The target is a DUF3562 domain-containing protein from Mycobacteriaceae; the sequence used may be just one domain of it. The site is a mostly helical surface with an adjoining loop, and the binder is a nanobody.

Target sequence: MTGAKNNGRLTTVIALTEQQIIDQLTQRLADAHSDIEPALVAKVVYAQYARFEGLPIRDYVPLFVERNAAAELTKRTA

Starting nanobody: EVQLVESGGGVVQPGGSLRLSCAASGFIDDFAISYWYRQAAGIERELIASIFQDGDTRYVDSVKGRFTISRDNSENTMYLQMNSLRAEDTGLYYCAAAALERGTLFFTRYWGQGTLVTVSS

The two are predicted to dock like this:
């Protein structure tokens, strides 16, 4: 962790939580698939994310989630 | 607002059984996944069982064959059947669920308050 200390609080500007990263990729995929209901995009993303619950090594989870969700969404529009 | 309430905890002898319930209230669309966690004193919460929206289930090795997660959508309730209980199963048991909050694109994880299970002779 590298970060600037704010007054009375320790903050890392570049350290997003895993959940925040998933939220951001959900928004990106919803924007990229404007022909799909955004709530359905979110459900597809979270179904992929939930399959990694409890796994110990998580560094690549958001990458796999985004790729798998994107593939699923492309199938729904094809 | 979604609220989860656990019940069914208690004191039981080793080898005994308990059935935990998790009743959900408020607006609940289809969950992507529902969970049971447990927490022994002084330890972080541990995932023990999951049930997906398609009914698929997963368990950690320490409870496989002894615990069964299930869901009754007609009563908006999730269950954990715990058999062959051991002293190391003692702890506070929490249900959790991820649900899409109405009007958003984001899943929120909701937690119950916990129900205590004590396995002792």
């Amino acid at each position: 962790m590298t970060g600037a200390k704010n007054n009375g609080r320790l903050t890392t500007v570049i350290a997003l939580t895993e959940q925040q990263i998933i939220d951001q990729l959900t928004q990106r995929l919803a924007d990229a698939h404007s022909d799909i209901e955004p709530a359905l995009v979110a459900k597809v993303v979270y179904a992929q994310y939930a399959r990694f619950e409890g796994l110990p090594i998580r560094d690549y989870v958001p990458l796999f989630v985004e790729r798998n969700a994107a593939a699923e969404l492309t199938k729904r529009t094809a | 607002e979604v609220q989860l309430v656990e019940s069914g905890g208690g004191v039981v002898q080793p080898g005994g059984s308990l059935r935990l319930s998790c009743a959900a209230s408020g607006f609940i669309d289809d969950f992507a996944i529902s969970y049971w966690y447990r927490q022994a004193a002084g330890i972080e919460r541990e995932l023990i069982a999951s049930i997906f929206q398609d009914g698929d289930t997963r368990y950690v090795d320490s409870v496989k064959g002894r615990f069964t997660i299930s869901r009754d959508n007609s009563e908006n309730t999730m269950y954990l059947q715990m058999n062959s209980l051991r002293a190391e199963d003692t702890g506070l048991y929490y249900c959790a669920a991820a649900a899409l909050e109405r009007g958003t694109l984001f899943f929120t994880r909701y937690w119950g308050q916990g129900t205590l299970v004590t396995v002792s002779s």

All structures and outcomes here are computed, so experiments might show something different. Residues are numbered sequentially along each chain, not by an antibody scheme. Each step alters the incumbent, the best design so far, and is compared with it.

## Position 100

What does aspartate do in place of Leu100, a CDR3 residue resting against the target's Ala39 and Ala42?

It is expected to hurt greatly, and leucine stays. The variant cannot be placed reliably on the target. Alanine side chains offer a charge no partner, so this patch probably needs a nonpolar neighbour.

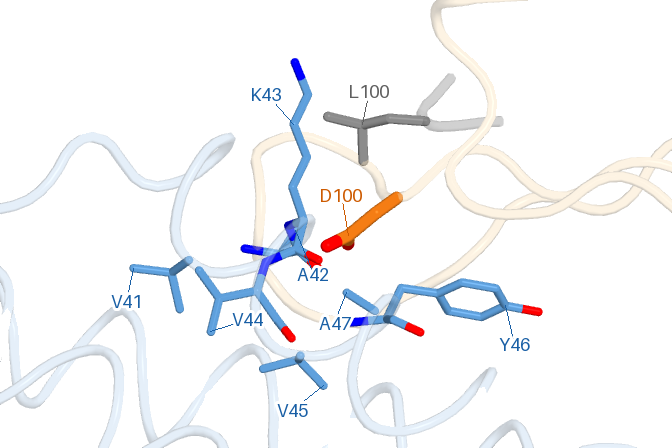
Aspartate (orange) in place of Leu100 (gray), overlaid on the earlier pose, with target residues including Ala42, Lys43 and Tyr46 in blue. These views use one predicted model apiece and draw its polar contacts as dashes; the text follows the consensus of the predictions, so the two can differ.

## Position 52

Phe52 in CDR2 lies against the target's Ala50 and Arg51. How does serine fare in its place?

Predicted binding is reduced, and the incumbent stands. The pose becomes uncertain, but serine is plausibly too short to cover the surface that the ring reaches.

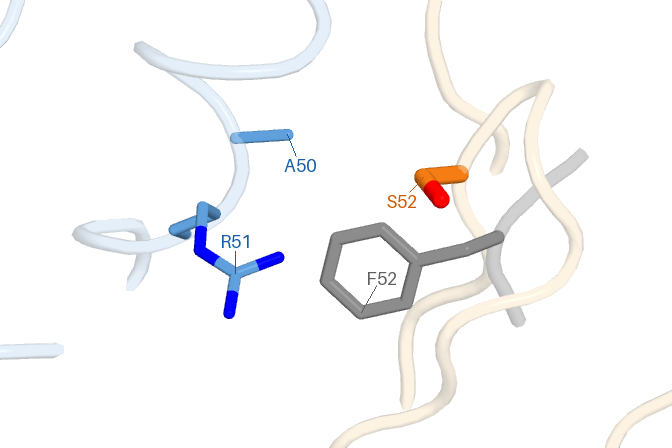
Serine in place of Phe52, with the target's Ala50 and Arg51.

## Position 35

What follows from isoleucine in place of Tyr35, a CDR1 residue touching Glu53 in the target's loop?

The variant is a poorer predicted binder and is set aside. No dependable arrangement of the complex emerges. Isoleucine has neither tyrosine's reach nor its hydroxyl, and either may matter beside a glutamate.

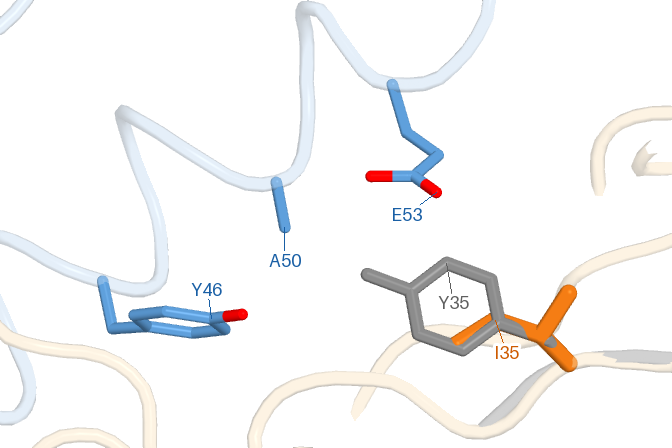
Isoleucine in place of Tyr35, overlaid on the earlier pose, with the target's Tyr46, Ala50 and Glu53.

## Position 98

Ala98 in CDR3 meets the target's Tyr46. What happens with glutamate in its place?

The change is predicted to destabilize the complex, so alanine remains. The modelled placement is too doubtful to yield contacts, though a long, charged side chain probably fits badly where a methyl group meets the tyrosine.

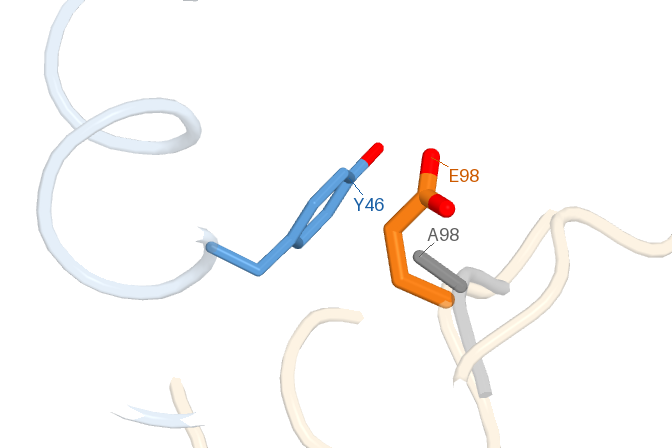
Glutamate in place of Ala98, overlaid on the earlier pose, with the target's Tyr46.

## Positions 53 and 106

What comes of phenylalanine in place of Gln53 in CDR2, together with serine in place of Phe106 in CDR3? The glutamine has no consistent partner, while Phe106 touches the target's Asp23.

Predicted binding is improved, and both changes enter the incumbent. Phe53 lies across the target's Lys43, Val44 and Ala47, and Ser106 hydrogen-bonds to Asp23. The binder's Asp29 backbone also bonds to Lys43, and its Leu105 reaches Ala42, while contacts from the framework to Glu53 and from Phe52 to Ala50 lapse. Covering nonpolar surface and giving an acid a polar partner could each help, but this step cannot separate them.

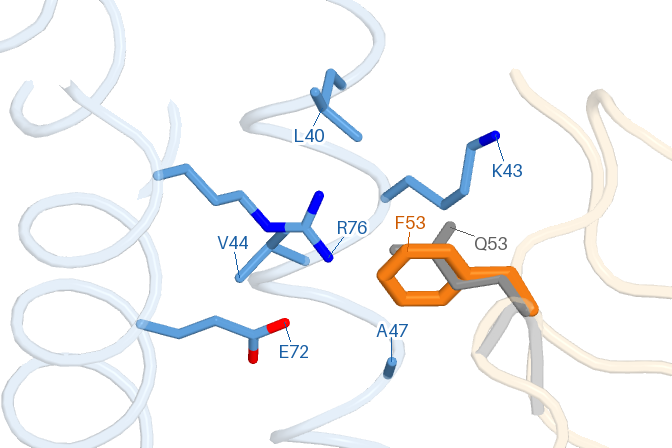
Phenylalanine in place of Gln53, with the old binder overlaid on the new pose, near the target's Lys43, Val44 and Ala47.

## Position 105

Leu105 in CDR3 now spans the target's Thr26, Gln27, Pro38 and Ala42. How does threonine compare in its place?

It is inferior by the score, and leucine is retained. Threonine touches only Pro38, and the binder's Ser106 loses its hydrogen bond to Asp23. A longer nonpolar side chain seems necessary to bridge these helical stretches.

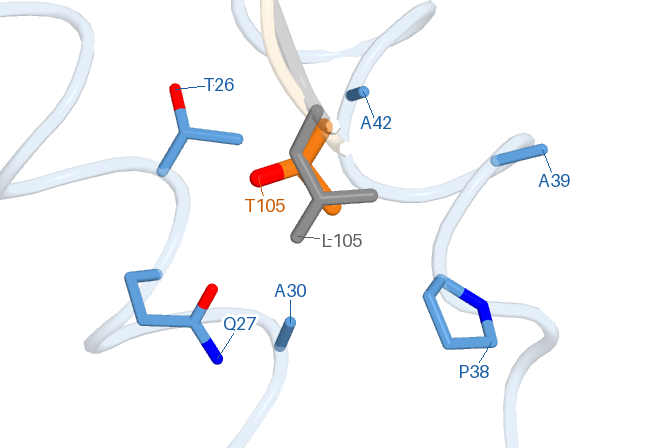
Threonine in place of Leu105, among target residues including Thr26, Gln27, Pro38 and Ala42.

## Position 98 again

What about proline in place of Ala98, against the target's Tyr46?

This is expected to hurt and is not kept. Proline still meets Tyr46, and the binder gains contacts with Glu53, but its Asp29 and Ala32 let go of Lys43 and its Phe53 leaves Val44. Proline's rigid ring may reshape CDR3 and tilt the binder on the helix.

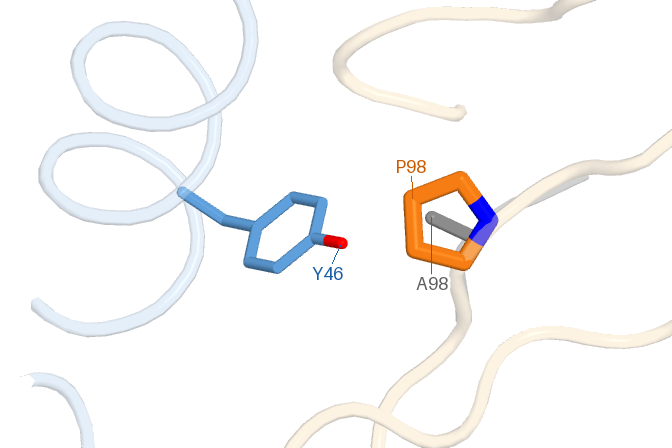
Proline in place of Ala98, beside the target's Tyr46.

## Positions 56 and 98

Asp56 in CDR2 forms a salt bridge with the target's Arg51, and Ala98 touches Tyr46. What results from glutamine in place of Asp56 plus phenylalanine in place of Ala98?

The pair makes a poorer predicted binder, and neither change is adopted. There is no trustworthy pose to inspect. Removing the charge opposite Arg51, crowding Tyr46, or both could be responsible.

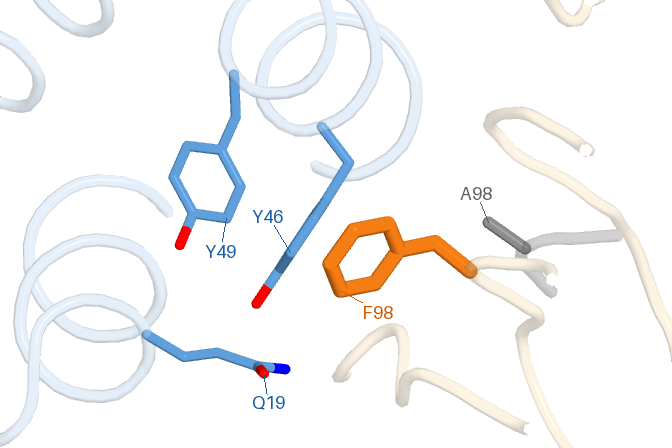
Phenylalanine in place of Ala98, with the target's Gln19, Tyr46 and Tyr49.

## Position 53

What is the effect of aspartate in place of Phe53, whose ring covers the target's Lys43, Val44 and Ala47?

Predicted binding is essentially unchanged, so phenylalanine stays. Aspartate touches only Lys43, while the binder's Ala32 shifts from Lys43 to Ala47 and its Phe52 from Ala47 to Ala50. A negative charge near lysine may offset the lost coverage; in any case, the ring appears dispensable.

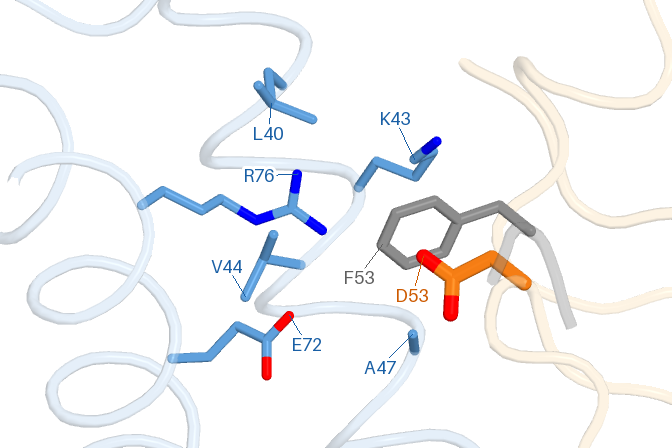
Aspartate in place of Phe53, near target residues including Lys43, Val44 and Ala47.

## Position 58

Arg58 in CDR2 touches the target's Arg51, bringing like charges together. What does aspartate do in its place?

The two designs are about level by the score, and arginine remains. Aspartate finds no lasting contact. The binder's Tyr37 regains a hydrogen bond to Glu53 and its Phe53 reaches Leu40, but its Asp54 loses a salt bridge to Arg51. Relief from repulsion may be balanced by the lost contacts.

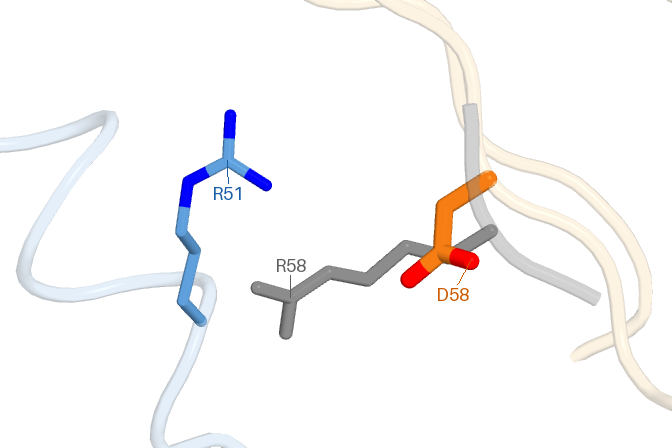
Aspartate in place of Arg58, with the target's Arg51.

## Position 33

How does the complex respond to valine in place of Ile33, a CDR1 residue seated on the target's Tyr46 and Ala50?

The change is predicted to stabilize it and is carried forward. Valine keeps both partners, while the binder's Leu47 reaches Glu53, its Phe52 regains Ala50, and its Leu105 leaves Thr26. Being one carbon smaller, valine may let its neighbours settle closer to the target.

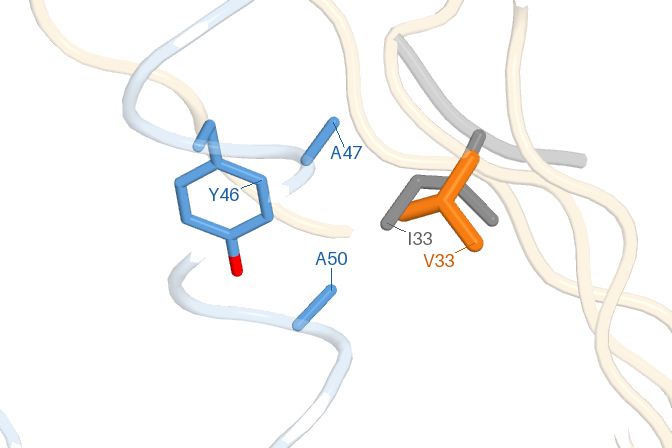
Valine in place of Ile33, with the target's Tyr46, Ala47 and Ala50.

## Position 32

Next door in CDR1, Ala32 sits against the target's Lys43 and Tyr46. What if aspartate takes its place?

Predicted binding is sharply reduced, and alanine stays. Aspartate makes a salt bridge with Lys43 but no longer touches Tyr46. The binder's Asp29 also loses its backbone bond to Lys43, and its Phe53 parts from Lys43 and Val44. The charge pair apparently cannot repay the disruption from a larger side chain.

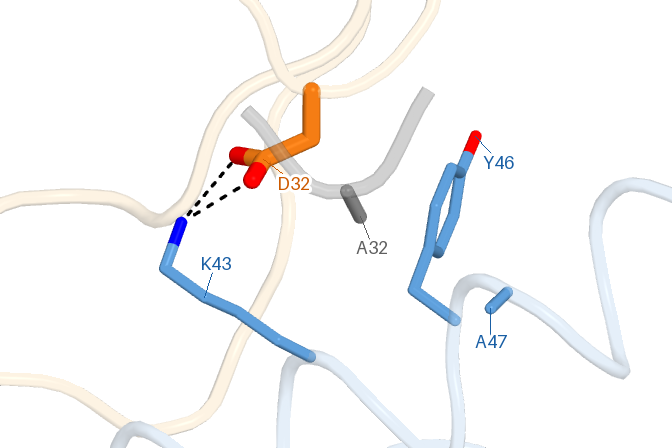
Aspartate in place of Ala32, with the target's Lys43, Tyr46 and Ala47.

## Position 107

What does arginine bring in place of Phe107, the CDR3 ring lying over the target's Ala42, Lys43 and Tyr46?

It gives a far poorer predicted binder and is dropped. Arginine hydrogen-bonds to the target's Gln19 and contacts Tyr46 and Tyr49, leaving Ala42 and Lys43. Although the binder's Leu100 and Leu105 gain contacts, its Val33 and Ala98 lose Tyr46 and its Ser106 loses Asp23. The phenyl ring likely anchors a nonpolar cluster that a flexible, charged chain cannot hold together.

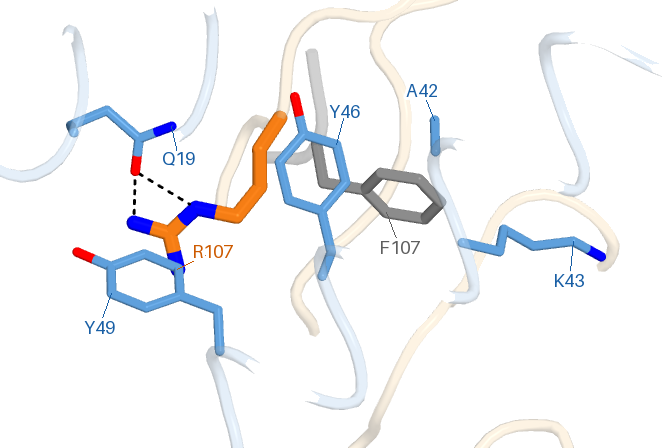
Arginine in place of Phe107, with the target's Gln19, Ala42, Lys43, Tyr46 and Tyr49.

## Position 53 again

And tyrosine in place of Phe53, over the target's Lys43, Val44 and Ala47?

It is expected to make little difference, and the incumbent holds. Tyrosine preserves those contacts and adds a hydrogen bond to the target's Glu72. That bond may merely replace ones both groups would make with water.

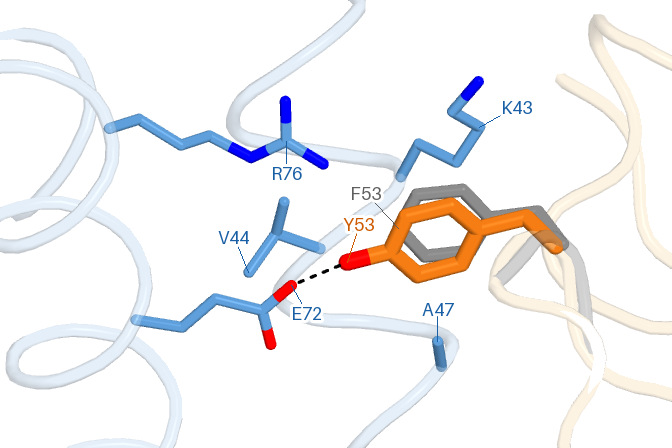
Tyrosine in place of Phe53, near target residues including Lys43, Val44, Ala47 and Glu72.

## Position 52 again

Phe52 now touches the target's Ala47, Ala50 and Arg51. Where does glutamate in its place leave the design?

Predicted binding is about the same, and phenylalanine is retained. Glutamate keeps Ala47 and forms a salt bridge with Arg51, but the binder's Asp54 loses its own bridge there, and its Arg58 loses a bond to the Arg51 backbone. This looks like an even trade, which the shorter, uncharged serine presumably cannot make.

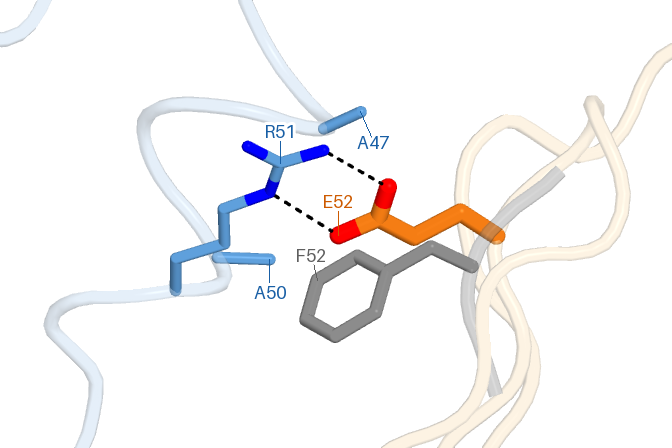
Glutamate in place of Phe52, with the target's Ala47, Ala50 and Arg51.

## Position 32 again

How does valine do in place of Ala32, beside the target's Lys43 and Tyr46?

It is far inferior by the score and is discarded. Valine keeps both partners and adds the target's Ala47, while the binder's Phe107 loses Lys43. The contacts alone do not explain so large a drop, but together with the aspartate result it suggests too little room for anything beyond alanine.

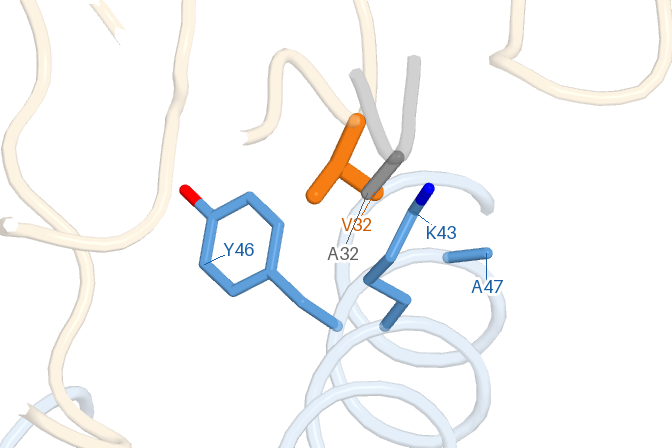
Valine in place of Ala32, with the target's Lys43, Tyr46 and Ala47.

## Position 31

Phe31 in CDR1 only grazes the target's Lys43. What happens with isoleucine in its place?

The variant is a better predicted binder and becomes the incumbent. Isoleucine's contact is just as faint, but the binder's Asp30 gains a salt bridge to Lys43 and its Phe53 reaches Leu40. Meanwhile its Asp29 and Arg58 lose hydrogen bonds, and its Asp54 leaves Arg51 to sit near the like-charged Glu72. The effect may be indirect, through the shape of CDR1, though these mixed contacts do not settle it.

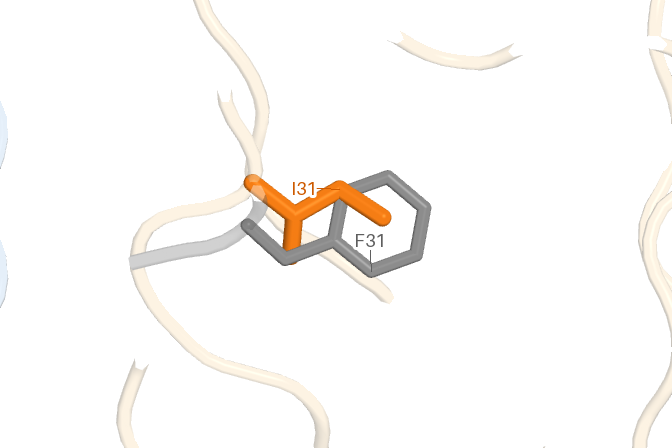
Isoleucine in place of Phe31, with no target residue near enough to be drawn.

## The resulting design

Which design ranks highest overall?

It is the one carrying Ile31, Val33, Phe53 and Ser106, a far better predicted binder than the start. Its interface is modelled with moderate confidence.

Final nanobody: EVQLVESGGGVVQPGGSLRLSCAASGFIDDIAVSYWYRQAAGIERELIASIFFDGDTRYVDSVKGRFTISRDNSENTMYLQMNSLRAEDTGLYYCAAAALERGTLSFTRYWGQGTLVTVSS

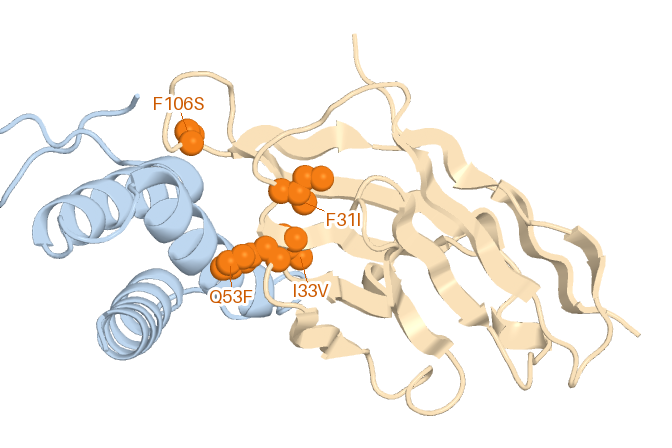
The final complex, with the target pale blue, the binder pale orange and the side chains that differ from the start as orange spheres.

What does this target want from a binder?

The predictions favor a close, nonpolar fit along the target helix from Ala39 to Ala50. Around its Tyr46, that means the binder's aromatic Phe107, compact Val33, and alanines at 32 and 98. Leucines at binder positions 100 and 105 suit the patch around Pro38, Ala39 and Ala42, and isoleucine is preferred to phenylalanine at 31.

Around this core, the favored design sets its Asp30 against the target's Lys43, Asp56 against Arg51, Ser106 against Asp23, and Tyr35 and Arg109 against Glu53, although most of these pairings are not tested alone. Binder positions 53 and 58 tolerate quite different side chains, and 52 accepts phenylalanine or glutamate.

The predictions argue against enlarging 32 or 98, putting charge at 100 or 107, and shortening 35, 52 or 105 to isoleucine, serine and threonine respectively. They give little reason to add a salt bridge or hydrogen bond at the expense of the fit around Lys43 and Tyr46.